# Side-chain edits in a minibinder against an archaeal GRAM domain-containing protein

## The starting design

The target was a GRAM domain-containing protein from a Candidatus Bathyarchaeota archaeon, and the binder was a helical protein of 70 residues.

Target sequence: MSERKLPLGETLIFEDSAKFIGGSTFLEAPLKGALVLTNQRIFFEEHVGRRDRRILIRLEVPLSILDQVKISRGGFLSRPVVTLIYRSKENTLEQPSFIVKDYDSWKASFSRVSIGGLRIA

Starting design: QNLLDRVFEEMGLSDDEVDEWYDRFERARTREEIFDVFERLFEKHGKNNPGLDYEEYMARFMAEFDRSLQ

The two are predicted to dock like this:
Amino acid sequence: MSERKLPLGETLIFEDSAKFIGGSTFLEAPLKGALVLTNQRIFFEEHVGRRDRRILIRLEVPLSILDQVKISRGGFLSRPVVTLIYRSKENTLEQPSFIVKDYDSWKASFSRVSIGGLRIA
Amino acid sequence: QNLLDRVFEEMGLSDDEVDEWYDRFERARTREEIFDVFERLFEKHGKNNPGLDYEEYMARFMAEFDRSLQ
């Protein structure tokens, strides 16, 4: 993973390769990139271009508005999925879902930030 | 780590290749189709790691598939 610059006071907790597979009013699937959790927000970066890869933040959710996270381990032939559940500033119910690689690390990471009412299912 | 992820790792597949093979497995609807996808995986990428025991992995893979239908 490329070194990431975060604003002063924001600390990276975990990041993983991710594929956005839908559930957003504002973003069409599929998109490939990374899902990034910090002490302040969770966001998805799309990695665009083959030769000169560009990184675009396509979705960003402050932890303060995140109501629930669903984390599925998957099964035989299926990959882990993280679903974020929140109400947007436009008052839409959003449930973006992401295929990720490391279920155990995501579960541990979200458990660390869940103090304050975030529900993990 | 599930069996399929271990096979992909031992074959040294890129993330894009892994995604493509997962798509193929997810589209298969019958036991025969699943078997065929696994066979094709080894045909295309098995030489990346000649030490992989195809017969052992196939037997374990199909046993896990059969168990998943419970």

The binder met the target through helices 2 and 4. On helix 2, D15 formed a salt bridge with target K101, D16 with target K32, and D23 with target R79, while D19 bridged target K19, K32 and R79. Binder Y22 lay against target L77 and R79, and F25 against target L77. On helix 4, F61, E64 and F65 surrounded target loop residue F76, with F61 also reaching target L77.

All structures and effects described here were computed, not measured by experiment. Each step applied edits to the parent sequence, meaning the best design up to that point, and was compared with it.

## The faces of helices 2 and 4

In step 1, D19Q+F61Q was predicted to weaken binding greatly. No reliable pose emerged. The edits removed both the charge that paired with target K19, K32 and R79 and an aromatic ring against target F76 and L77, so either loss could have been responsible.

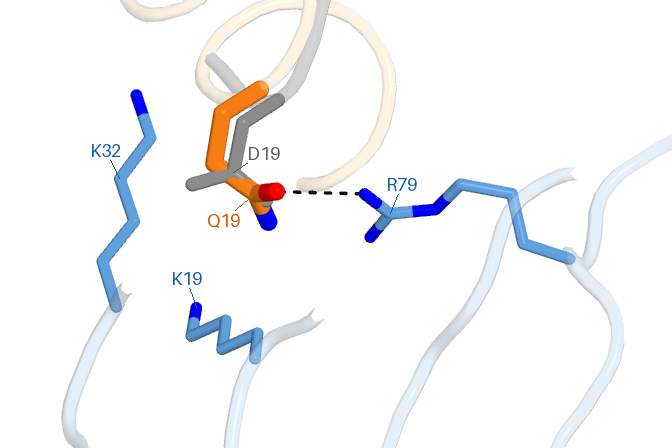
D19Q near target K19, K32 and R79, with the old side chain gray, the new one orange and target residues blue. Only one of the repeated predictions is pictured each time, with dashes for its possible hydrogen bonds; the discussion ignores those that don't recur across predictions.

Step 2, D15W+R67A, improved predicted binding and became the parent sequence. Binder W15 gave up the salt bridge to target K101 and instead lay across target S17, A18, I99, V100 and K101. A broad ring covering this largely strand-built surface was probably worth more than an exposed ion pair. Position 67 made no persistent contact before or after, although an indirect contribution could not be excluded.

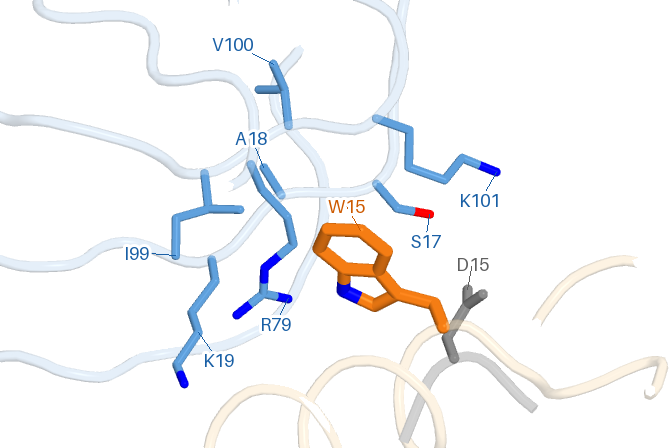
D15W with target S17, A18, K19, R79, I99, V100 and K101.

The step 3 variant, E64G+F65Y, scored above the parent sequence and replaced it. G64 only grazed target F76, which E64 had rested against, but Y65 reached target L77 as well as F76. Binder I34 also gained contact with target L77, and S68 with target F76. Removing the glutamate may have let this hydrophobic loop settle further into the binder.

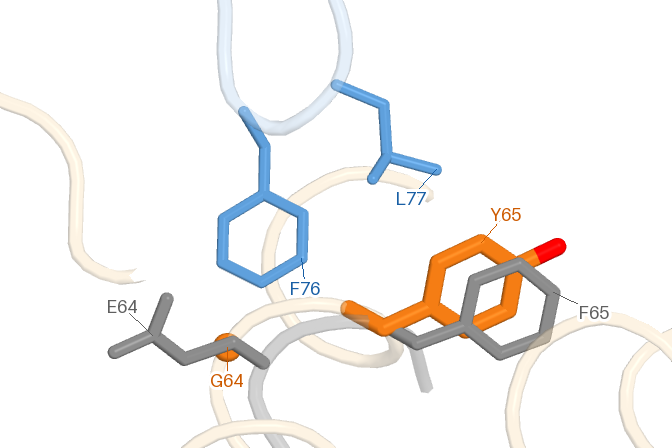
F65Y and E64G beside target F76 and L77.

## The middle of helix 2 and the hydrophobic loop

With D19T+F61Y in step 4, predicted binding was sharply reduced, and the binder could not be placed with confidence. Threonine could not reproduce the salt bridges of D19, while tyrosine added a polar hydroxyl to the ring facing target F76 and L77.

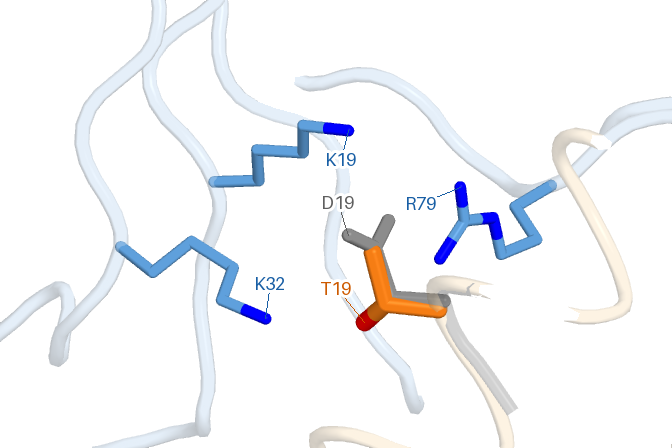
D19T near target K19, K32 and R79, with the variant laid onto the earlier design's pose.

Step 5 introduced D19E+Y22D and scored far below the parent sequence. Again there was no dependable pose. E19 retained the negative charge on a longer side chain, and D22 removed the ring that by then lay along target L77, S78 and R79. Keeping the charge at position 19 was therefore insufficient in this combination.

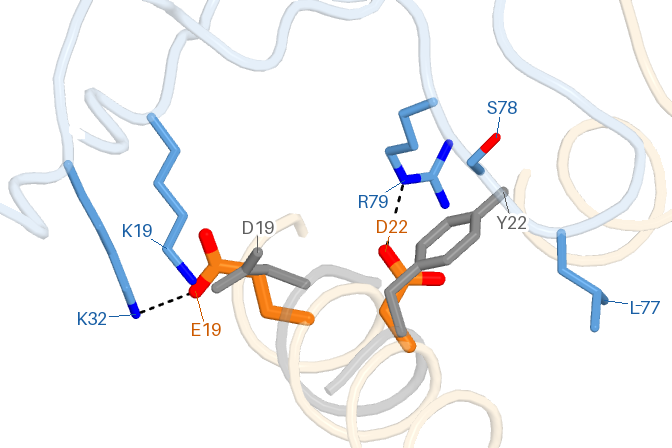
D19E and Y22D with target K19, K32, L77, S78 and R79.

Y22E+D23E, in step 6, was predicted to bind much more weakly. E22 still touched target R79 but lost L77 and S78. E23 preserved the salt bridge to target K19 that D23 made in the parent sequence, and binder D16 gained one to target R53. Since the ion pairs held, lost aromatic packing was the likelier cause.

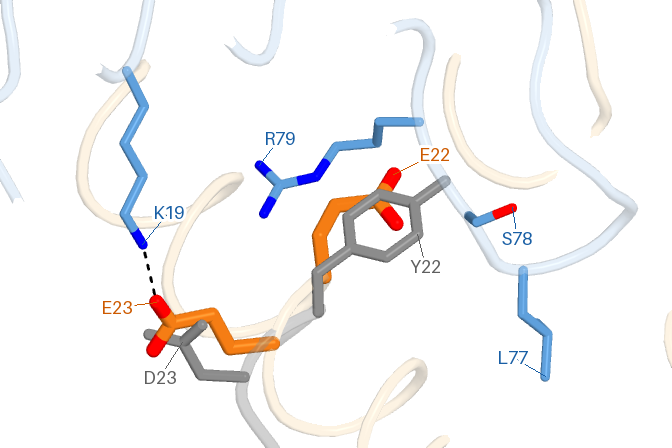
Y22E and D23E with target K19, L77, S78 and R79.

In step 7, D19Q+Y65I caused a large reduction in predicted binding. The edits neutralized the aspartate among target K19, K32 and R79 and removed a ring from target F76 and L77. As with every earlier replacement of D19, the pose was unresolved, which suggested an anchoring role, though D19 was never edited alone.

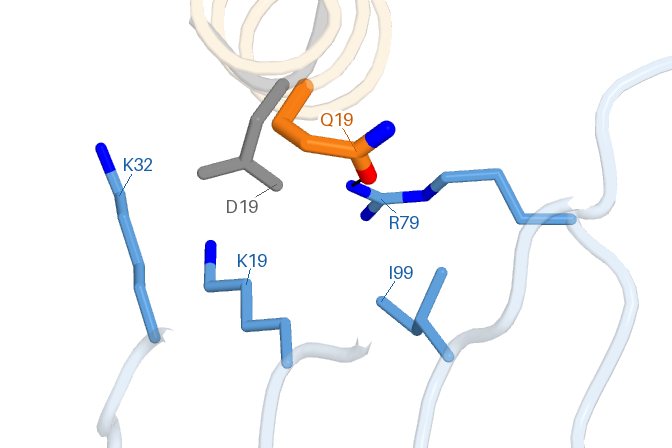
D19Q with target K19, K32, R79 and I99.

## The N-terminal region and helix 2

Step 8, L4H+W15E, scored well below the parent sequence. E15 recovered a salt bridge to target K101 but gave up the tryptophan's broad packing, a result consistent with step 2. On helix 1, H4 pressed against target F76 and L77, which L4 had only brushed, and hydrogen-bonded to the F76 backbone. Meanwhile, binder N2 lost its hydrogen bonds to the backbone of target G75 and F76, and Y22 left target L77. New salt bridges from binder D23 and E26 to target R79 did not compensate.

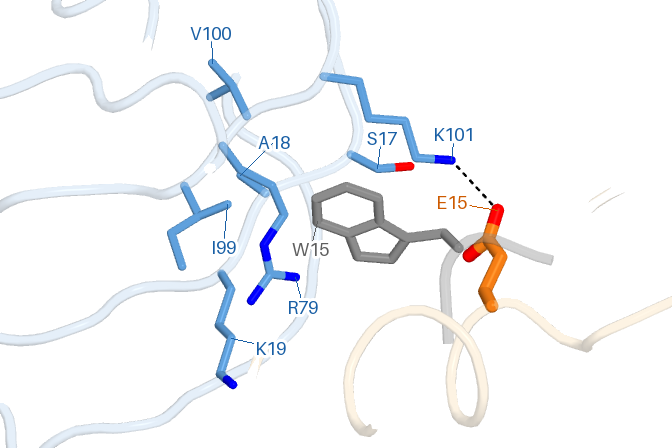
W15E with target S17, A18, K19, R79, I99, V100 and K101.

Predicted binding fell steeply with N2T+Y22E in step 9. T2 rested on target F76 without the backbone hydrogen bonds of N2, and E22 again kept only target R79. Both losses were plausible causes, but the parallel with step 6 suggested that an acid was a poor substitute for a ring beside target L77.

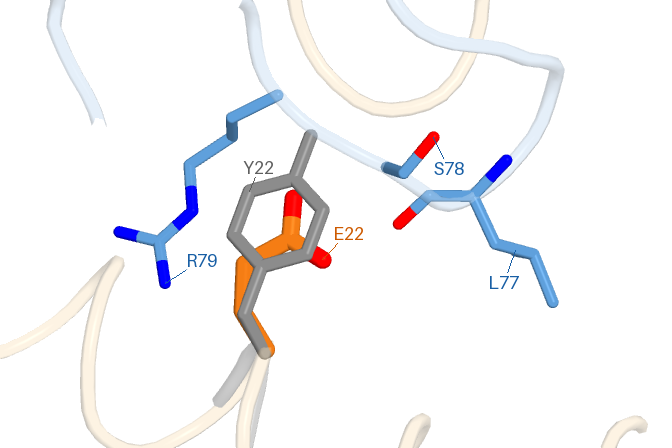
Y22E beside target L77, S78 and R79.

For step 10, L4Y+W15F was predicted to weaken binding substantially. The smaller F15 kept target S17, A18 and K101 and gained K19, but no longer reached I99 or V100. Y4 lay against target F76 and L77, while binder N2 lost its backbone hydrogen bonds and I34 lost target L77. As in step 8, a ring at position 4 may have displaced useful loop contacts.

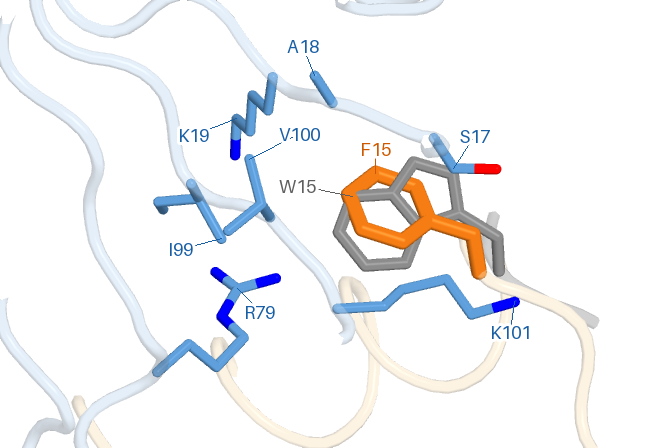
W15F with target S17, A18, K19, R79, I99, V100 and K101.

In step 11, N2R+D23N was predicted to strengthen binding and was carried forward. Where N2 had hydrogen-bonded to the backbone of target G75 and F76, R2 bonded to that of R73, G75 and S78 and lay against F76. Arginine's reach and multiple donors probably suited the loop's exposed carbonyls. N23 held target K19 through a hydrogen bond instead of a salt bridge. Binder W15 lost target I99 and V100, and Y22 lost target S78, so those contacts appeared dispensable here.

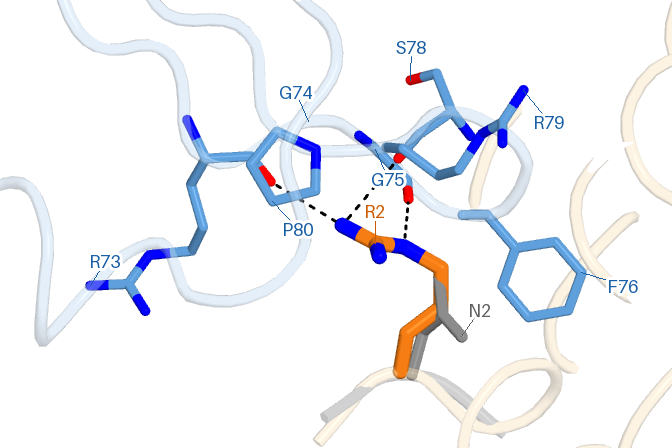
N2R with target loop residues R73, G74, G75, F76, S78, R79 and P80.

D16Q+N23Q, in step 12, scored below the new parent sequence. D16 had been forming salt bridges with target K32 and R53, whereas neutral Q16 scarcely met K32. The longer Q23 lost the hydrogen bond to target K19. Charge at the first position and reach at the second may both have mattered.

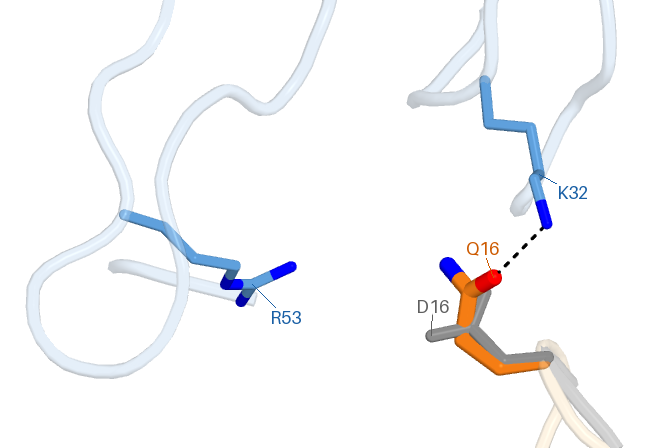
D16Q beside target K32 and R53.

Step 13 restored starting residues with R2N+G64E, and predicted binding was reduced. N2 bonded only to the backbone of target G75, and E64 again rested on target F76. Binder W15 regained target I99 and V100, and Y22 regained target S78, without offsetting the change. This supported R2, G64 or both, but did not separate them.

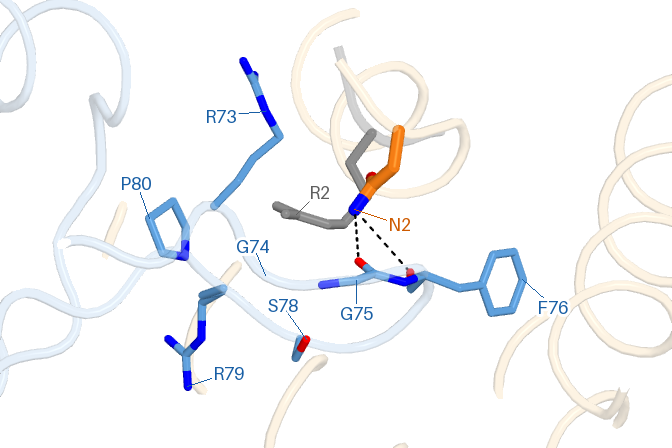
R2N with target R73, G74, G75, F76, S78, R79 and P80.

## The pocket around target F76 and L77

The step 14 variant, F25V+F61R, was predicted to bind far more weakly. V25 still touched target L77, but R61 kept only target F76, and binder R2 no longer lay against that ring. Binder E26 gained a salt bridge to target R79. A smaller side chain and an added charge probably made a poorer hydrophobic pocket than the phenylalanines had.

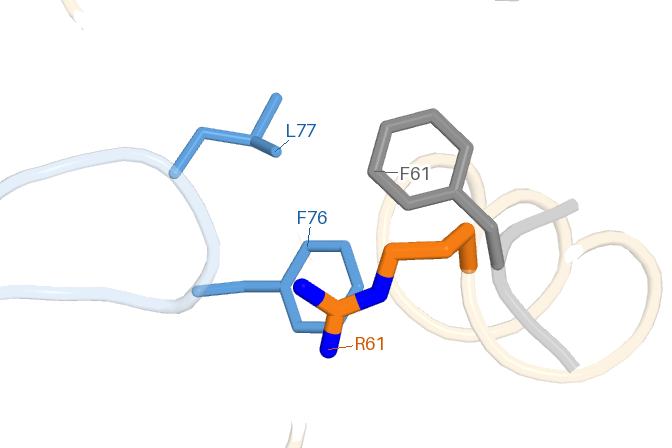
F61R beside target F76 and L77.

In step 15, F61M+G64M reduced predicted binding. M61 lost target L77 and made only marginal contact with target F76, which now met M64 and binder F38. Binder R2 moved from target F76 to P80, I34 lost target L77, and N23 lost its hydrogen bond to target K19. The loop appeared to sit differently, suggesting that hydrophobicity alone did not ensure a fit.

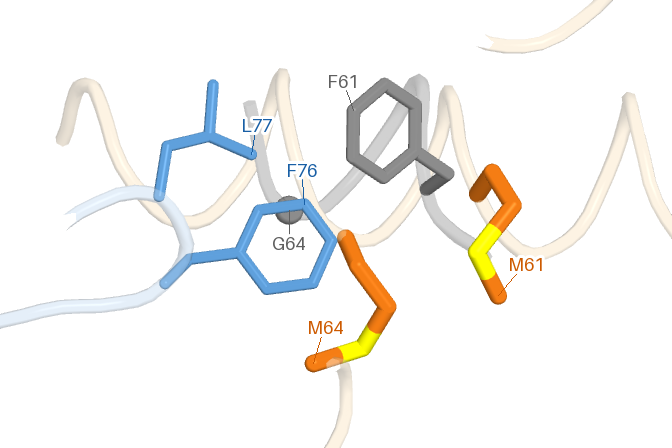
F61M and G64M beside target F76 and L77.

G64R+Y65L, in step 16, scored far below the parent sequence. Both new side chains touched target F76, but L65 did not reach target L77. Binder R2 and S68 lost contact with target F76, and N23 again lost its bond to target K19. Crowding at position 64, loss of the ring at 65, or both could have accounted for this.

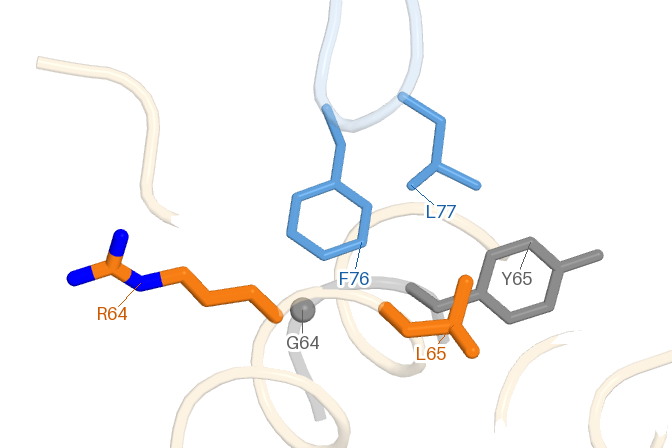
Y65L and G64R beside target F76 and L77.

## The complete interface

The best design came from step 11 and carried N2R+D15W+D23N+E64G+F65Y+R67A. It scored far above the starting design, and its interface was modelled with confidence.

Final design: QRLLDRVFEEMGLSWDEVDEWYNRFERARTREEIFDVFERLFEKHGKNNPGLDYEEYMARFMAGYDASLQ

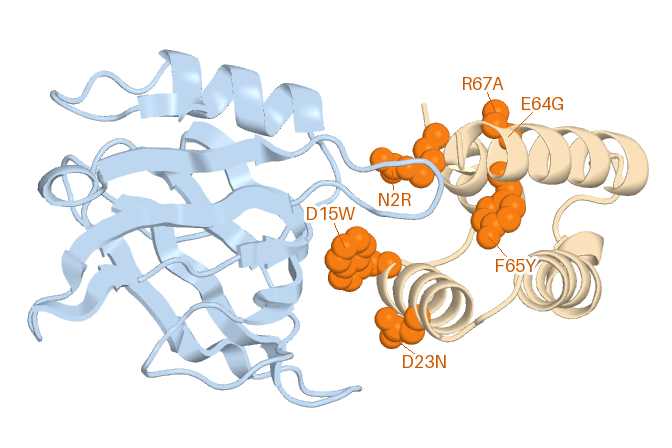
The whole final complex, with the target pale blue, the binder pale orange and side chains that differ from the start as orange spheres.

Because edits came in pairs, the preference at any single position remained an inference. The predictions favored an aromatic pocket for target F76 and L77, built from binder Y22, F25, F61 and Y65, supported by I34 and S68, with glycine leaving room at position 64. They favored arginine at position 2 to bond to the loop backbone and tryptophan at 15 to cover target S17, A18 and K101. The basic patch of target K19, K32, R53 and R79 was best matched by aspartates at binder positions 16 and 19, with asparagine sufficient at 23.

The changes to avoid, on these predictions, were replacing D19, neutralizing D16, putting an acid at position 22, shrinking W15, replacing the pocket's aromatic residues, and adding a ring at position 4 or bulk at 64. Extra salt bridges did not rescue variants that lost packing against target L77.